# Reshaping a minibinder against a molluscan poly [ADP-ribose] polymerase

Target, a poly [ADP-ribose] polymerase sequence from Mollusca: MLNNQWRLGDKRSVDKSYLFHGTDSLDTVRGICINNFDFRLCGKKGTMYGQGAYFARDAEYSHGFTKPSVKLERYMFQATVLVGYYTTGKAEYKRPPEKPAKDHELYDSCVDKINDPSIFILFDKTAYYPEYLIQYIDTGDEVVP

Starting binder, 71 residues: MKLKAKDVKYLKDEDNKELLKEALKQIKKLLKVHPNFRLKNFIKIEDFAEDFSRKQRKNFKKKEKKFQKKQ

This is the structural model for those sequences.
Amino acid sequence: MLNNQWRLGDKRSVDKSYLFHGTDSLDTVRGICINNFDFRLCGKKGTMYGQGAYFARDAEYSHGFTKPSVKLERYMFQATVLVGYYTTGKAEYKRPPEKPAKDHELYDSCVDKINDPSIFILFDKTAYYPEYLIQYIDTGDEVVP
Amino acid sequence: MKLKAKDVKYLKDEDNKELLKEALKQIKKLLKVHPNFRLKNFIKIEDFAEDFSRKQRKNFKKKEKKFQKKQ
């Protein structure tokens, strides 16, 4: 009885989340702004839960994937992600697995932990969209002895 | 230092309110854990890459509608 909201994740609503994606260069930023996220071009990392696009619930986690630009600026996206029905990911997944009760119907995304997901992996380029770009600095990077 | 009144215009957009609320929550947490971090800018992608963002947003809205029907 304590967790009524997943029962109210009704058939007519979109199960979406506002998730974060850290970037390692301005070229990556430009690519995403022009072509959307594309795990085939940027996805050399994060294959532990599947070979898709990785989005994080926590900005702190996404920060770990950022690198400062030549101007010492770091960039992180916030995206709308259609997470839907999800299951635990595996490194070998090139697409989500099939739902057990519905032959040939795939899960919508994969996650790190099904009970409290913090990382979401999507394999459909139309299921996510960059909304905001967060530009920030670490003032510790500016100090030179 | 933190997100300020200049971001308020985006709070008046009904579609945008929850997105900004989550962003503010997460940015505050990030800055609290890392007191040397400074937010410089918070840029809506549609304003930055208008032509391609419109096409991608149209495609996304089409998918979102289909996703809702599937549920």

The binder's strand paired with the target strand running from Glu131 to Ile137. Binder helix 2 lay against target Tyr18, Phe20, Glu60 and His63, while helix 3 covered target Leu82 and Tyr129. All structures, and all verdicts on binding, came from computation rather than measurement. Each variant was built on the running best and compared with it.

## His34Lys/Arg38Val/Phe60Ile/Lys70Gln

Loop residue His34 hydrogen-bonded to target Glu60, strand residue Arg38 touched target Ile137 and Thr139, and Phe60 in helix 3 covered target Thr80, Leu82 and Ala127 to Tyr129. Lys70 was peripheral. Computed binding fell sharply. Lys34 held no stable contact, and Val38 and Ile60 covered less surface. Any of these losses could have contributed.

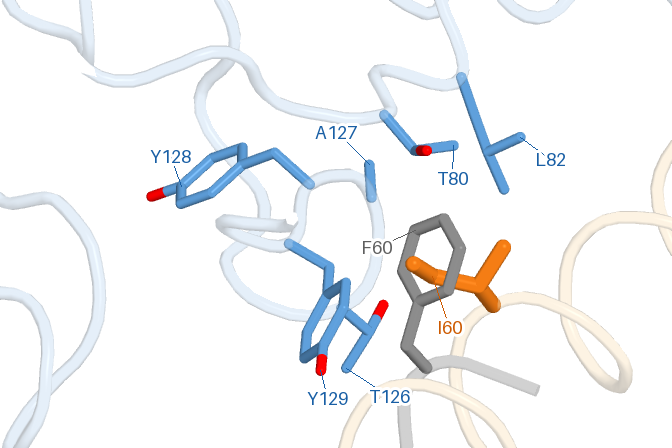
Phe60Ile near target Leu82, Tyr128 and Tyr129, with the old side chain gray, the new one orange and target residues blue. Here and below, any dashes link polar atoms that lie close in one sampled model; only those that persist from model to model count as bonds in the text.

## Leu39Met/Ile45Leu/Glu46Asp/Gln71Thr

Strand residue Leu39 and loop residue Glu46 only grazed the target. Ile45 sat against target Phe77 and Pro130 to Leu133, and terminal Gln71 against target Lys11 and Tyr85. Computed binding held level, so the start remained the running best. Met39 reached target Tyr136 and Asp46 hydrogen-bonded to target Tyr129, perhaps offsetting packing lost elsewhere.

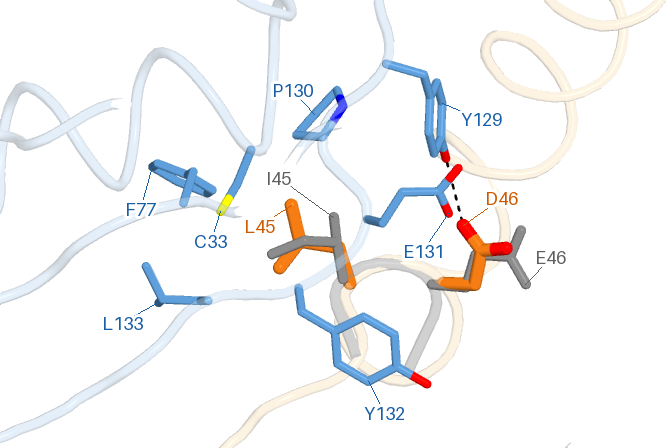
Ile45Leu and Glu46Asp beside target Phe77 and Tyr129 to Leu133.

## Phe37Trp/Phe52Tyr

Phe37, on the strand, touched target His63, Tyr136 and Asp138, while Phe52 in helix 3 touched target Ile34. This variant lowered computed binding. Trp37 shifted toward target Ile134, and Tyr52 added target Asn35. Binder Ile27 and Leu30 lost their contacts with target Ile134 and Tyr136, suggesting that the larger ring crowded them.

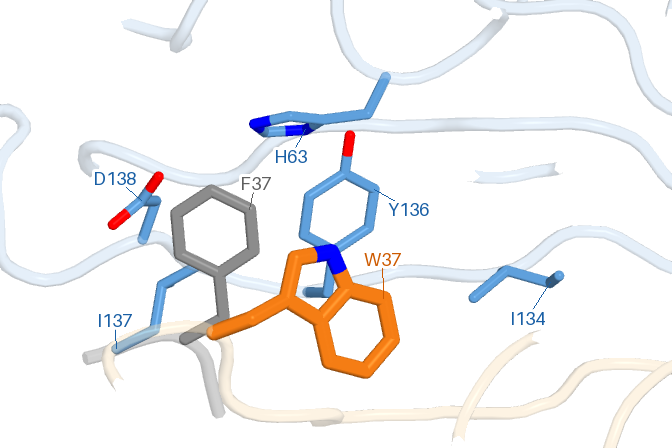
Phe37Trp among target His63, Ile134, Tyr136 and Asp138.

## Glu22Gln/Leu30Met/Phe37His

In helix 2, Glu22 rested on target Tyr18, and Leu30 on target Glu60, His63 and Tyr136, the last two shared with Phe37. Computed binding was essentially unchanged, and the swaps were not kept. All three replacements preserved the old contacts, which may explain the tolerance. His37 also hydrogen-bonded to target Arg74, without net benefit.

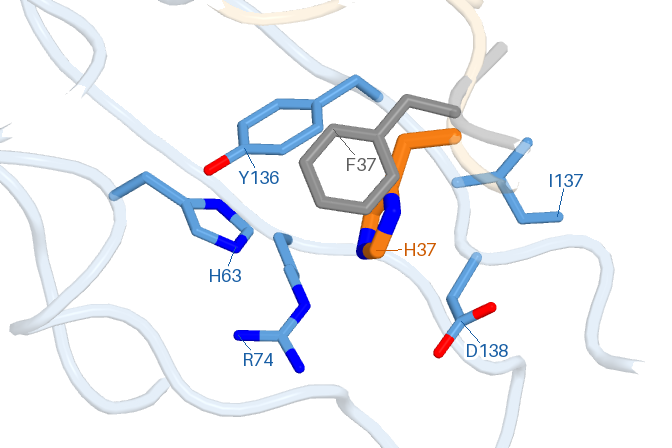
Phe37His near target His63, Arg74 and Tyr136.

## Phe60His/Lys63His

Phe60 and Lys63 flanked target Leu82, with Lys63 also forming a salt bridge to target Asp124. Computed binding stayed about the same, leaving the running best in place. The salt bridge vanished and both histidines touched less of the target, so those lost contacts were apparently dispensable.

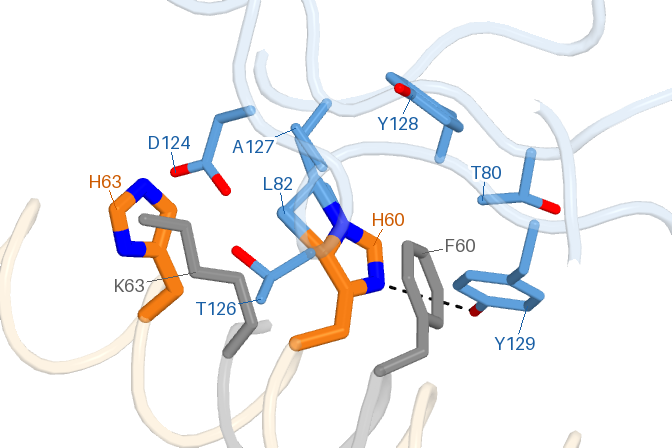
Phe60His and Lys63His around target Leu82, Asp124 and Tyr129.

## Gln26His/Phe67Tyr

Gln26 in helix 2 touched target Phe20 and Asp58 and hydrogen-bonded to the backbone of target Ala59. Phe67 in helix 3 contacted target Val14, Asp15, Leu82, Gly84 and Asp108. Computed binding went down. His26 kept only target Phe20. Tyr67 hydrogen-bonded to the backbone of target Gly84 but left Val14, Asp15 and Leu82. One new bond probably could not repay these losses.

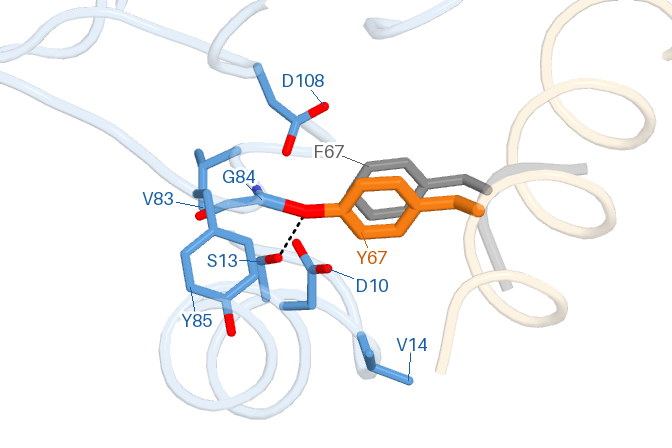
Phe67Tyr beside target Val14, Gly84 and Asp108.

## Leu30Tyr/Phe42Tyr/Lys44Asp/Glu64Phe

Leu30 lay against target His63 and Tyr136, and strand residues Phe42 and Lys44 against target Tyr132. Glu64 in helix 3 formed a salt bridge with target Lys16. Computed binding dropped steeply, and the binder could not be placed reliably. Added bulk and altered charge are plausible causes, but there were no trustworthy contacts to examine.

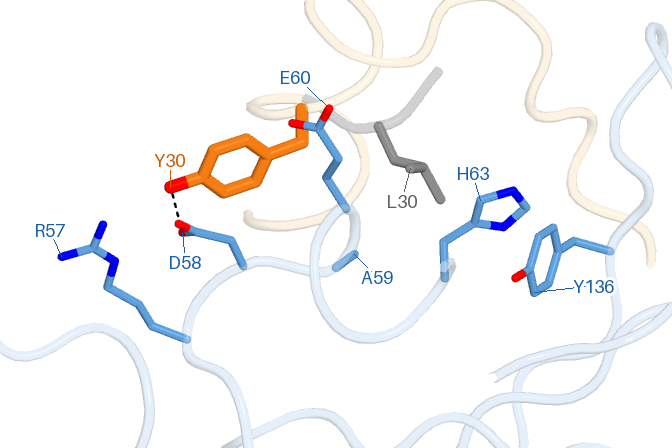
Leu30Tyr with target Glu60, His63 and Tyr136.

## Leu19Ala/Phe37Ala/Ile43Leu

Leu19 in helix 2 touched target Tyr18, Gln78, Glu131 and Tyr132. Phe37 leaned on target His63, Tyr136 and Asp138, and strand residue Ile43 paired with target Leu133. Computed binding went up, making this the running best. Both alanines touched less of the target, while Leu43 kept the backbone pairing. Smaller side chains may have let the binder settle more easily, though the contacts do not clearly explain the gain.

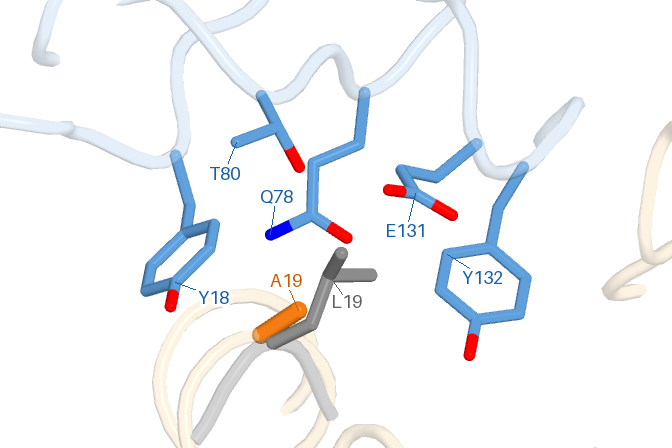
Leu19Ala among target Tyr18, Gln78, Glu131 and Tyr132.

## Leu20Glu/Leu30Ile/Ala49Val/Arg57Glu

Leu20 in helix 2 touched target Tyr132, Leu30 reached target His63 and Tyr136, and loop residue Ala49 brushed target Cys33. Arg57 in helix 3 formed a salt bridge with target Glu131. Computed binding declined. Val49 settled against target Cys33, but Ile30 lost both aromatic partners and neither glutamate held a contact. Acidic side chains probably suit this area poorly, given the target's nearby Glu131.

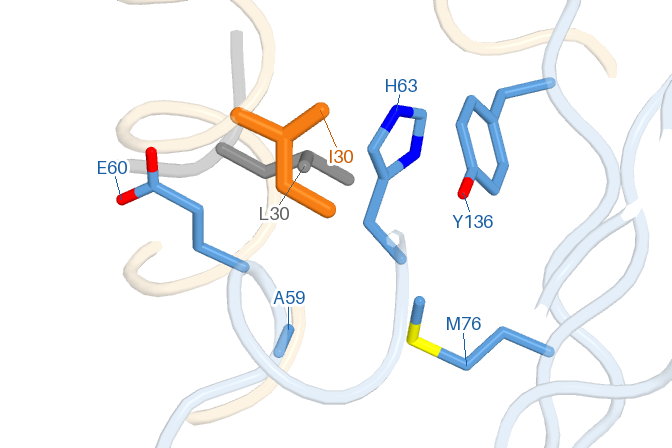
Leu30Ile near target Ala59, Glu60, His63 and Tyr136.

## Leu39Gln/Leu43Pro/Gln71Tyr

Leu39 skimmed target Ile134 to Tyr136, Leu43 paired with target Leu133, and Gln71 now hydrogen-bonded to target Ser13. The result was a large fall in computed binding, although Tyr71 gained hydrogen bonds to target Tyr85 and Asp108. Pro43 kept a backbone bond, but proline lacks an amide hydrogen and may have strained the strand. Polar Gln39 was another suspect.

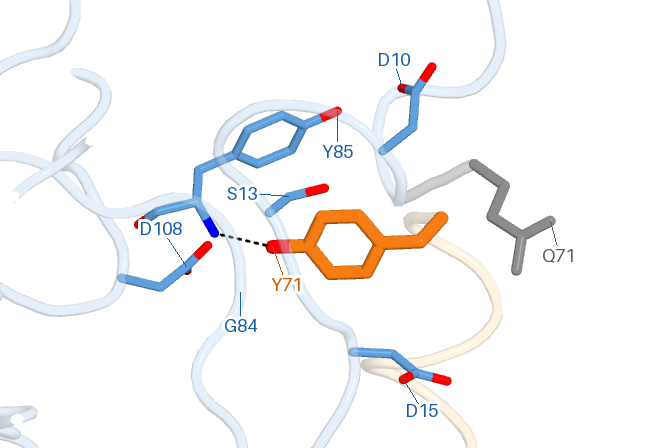
Gln71Tyr near target Gly84, Tyr85 and Asp108.

## Lys40Asn/Ile45Pro/Gln56Arg

Strand residue Lys40 formed a salt bridge with target Glu73, Ile45 made a backbone bond to target Glu131, and Gln56 in helix 3 hydrogen-bonded to target Asn36. Computed binding weakened. Asn40 lost the salt bridge, while Arg56 bonded instead to the backbone of target Ile34. Pro45 lost its backbone bond and much of its packing, probably fraying the end of the strand pairing.

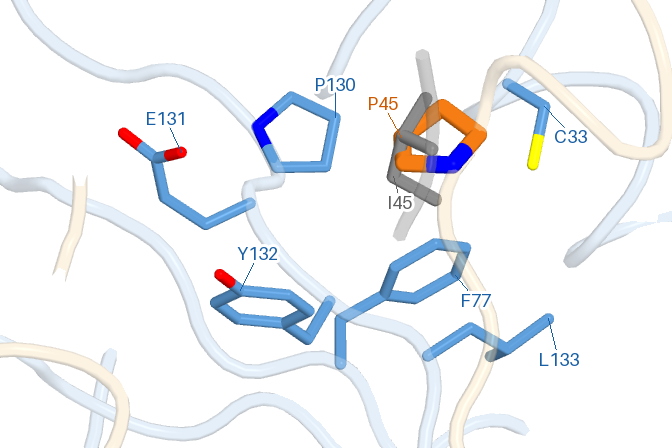
Ile45Pro beside target Cys33, Pro130 and Glu131.

## His34Ser/Leu39Asn

His34 hydrogen-bonded to target Glu60 and rested on target His63, while Leu39 made only glancing contact. Computed binding went down a long way. Ser34 seemed too short to reach target Glu60. Asn39 touched as little as leucine had, so any harm there may have come from disturbing the binder's own fold.

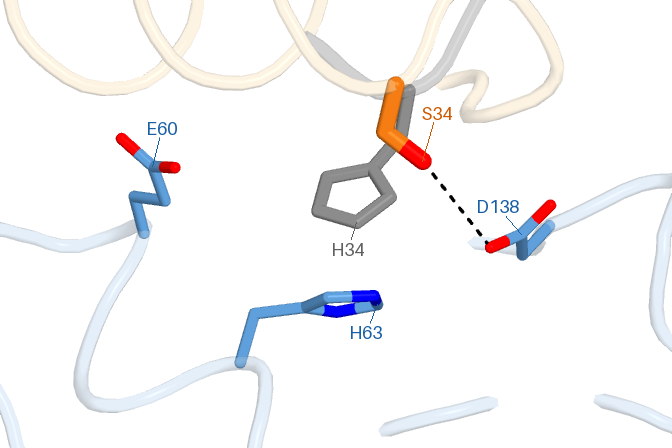
His34Ser near target Glu60, His63 and Asp138.

## Leu39Gln/Lys63Leu/Glu64Lys

Leu39 lay at the edge of the interface, while Lys63 and Glu64 formed salt bridges with target Asp124 and Lys16, respectively. Computed binding fell heavily. Both bridges disappeared, and Lys64 put a positive charge beside target Lys16. Losing the Lys63 bridge had been tolerated earlier, making repulsion and polar Gln39 the likelier causes.

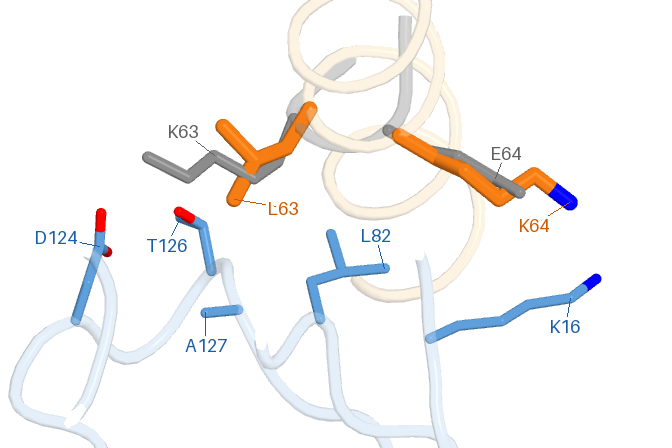
Lys63Leu and Glu64Lys near target Lys16, Leu82 and Asp124.

## Leu20Ser/Leu30Met

Leu20 contacted target Tyr132, and Leu30 contacted target Glu60, His63 and Tyr136. Computed binding decreased greatly. Both replacements kept those partners, so the contacts offer no explanation. Met30 had been tolerated in another background, which points tentatively to Ser20 and its smaller nonpolar surface.

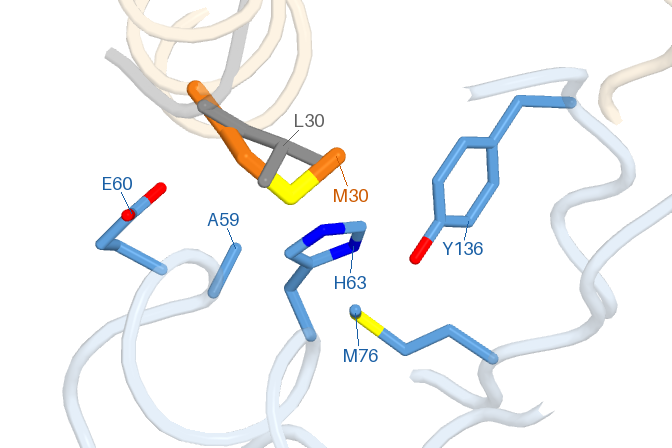
Leu30Met among target Ala59, Glu60, His63 and Tyr136.

## Asn41Leu/Gln68Leu

Strand residue Asn41 hydrogen-bonded to target Gln135, while Gln68 in helix 3 had no lasting partner. Computed binding rose, and this variant became the running best. Leu41 retained the backbone pairing and lay against target Gln135, and Leu68 reached target Asp15. Leucine also suits strands and helices better than asparagine does, so added packing or a steadier strand may have helped.

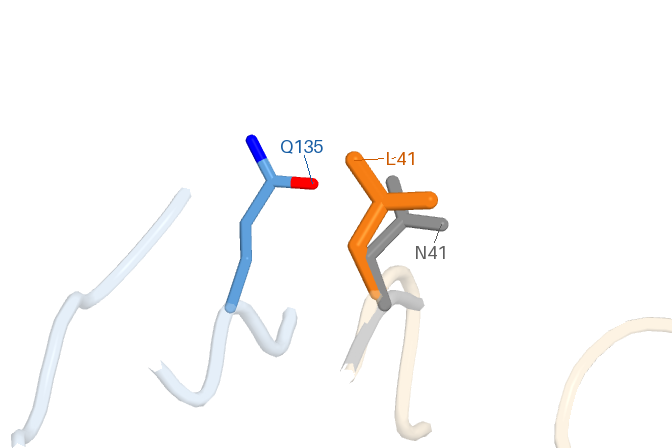
Asn41Leu beside target Gln135.

## Asp15Asn/Asn16Ala/Asn36Gly/Leu41Ile

In helix 2, Asp15 had no stable contact and Asn16 hydrogen-bonded to target Glu131. Loop residue Asn36 and strand residue Leu41 made backbone bonds to target Thr139 and Gln135, respectively. Computed binding went up, and these swaps were carried forward. Asn15 hydrogen-bonded to target Lys16 and Tyr18, Ala16 bonded through its backbone to target Tyr132, and Gly36 added a bond to target Thr139. These bonds and isoleucine's preference for strands could all have contributed.

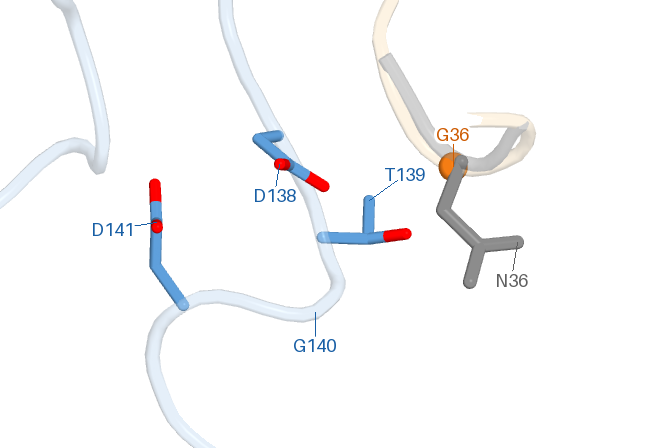
Asn36Gly near target Asp138, Thr139 and Gly140.

## Glu22Met/Phe42Leu/Phe52Tyr

Glu22 rested on target Tyr18, and Phe42 on target Tyr132 and Ile134. Phe52 now nestled among target Cys33, Ile34, Asn36, Tyr129 and Pro130. Computed binding dropped sharply. Leu42 kept its partners, but Met22 scarcely touched the target and Tyr52 retained only target Ile34. The added hydroxyl may have fitted that pocket poorly.

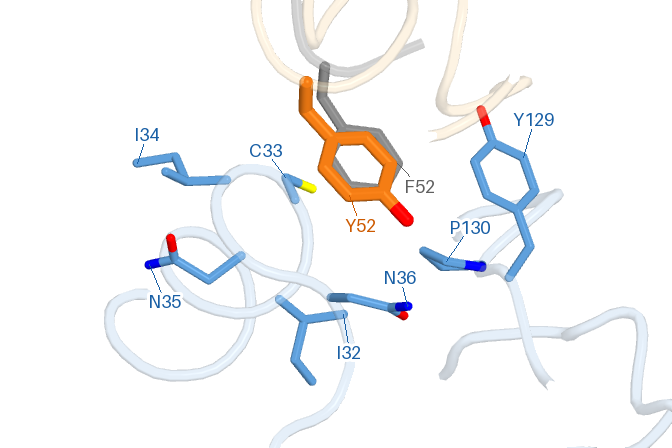
Phe52Tyr near target Cys33, Ile34, Tyr129 and Pro130.

## The resulting design

The best design overall carried Asp15Asn/Asn16Ala/Leu19Ala/Asn36Gly/Phe37Ala/Asn41Ile/Ile43Leu/Gln68Leu. Its computed binding was far above the start's, and its interface was confidently modelled.

Final sequence: MKLKAKDVKYLKDENAKEALKEALKQIKKLLKVHPGARLKIFLKIEDFAEDFSRKQRKNFKKKEKKFLKKQ

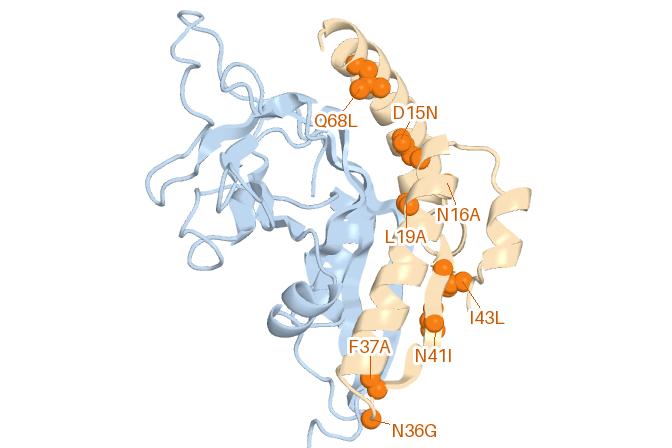
The final complex, with the target pale blue, the binder pale orange and side chains that differ from the start as orange spheres.

## What this target wants

Because swaps came in groups, preferences at single positions remain inferences. The predictions favor an unbroken backbone pairing from binder positions 36 to 45 along target Glu131 to Thr139, with nonpolar residues at 39, 41, 43 and 45 and no proline.

Around that strand, they favor binder Leu20 on target Tyr132, leucine or methionine at 30 against target His63 and Tyr136, His34 bonded to target Glu60, and Phe52 beside target Ile34. Alanine appears suitable at binder positions 16, 19 and 37, as do asparagine at 15, glycine at 36 and leucine at 68.

The predictions also favor keeping binder Arg57 opposite target Glu131 and binder Glu64 opposite target Lys16. Reversing those charges, placing polar residues at 20 or 39, or enlarging the rings at 37 and 52 consistently accompanied lower computed binding.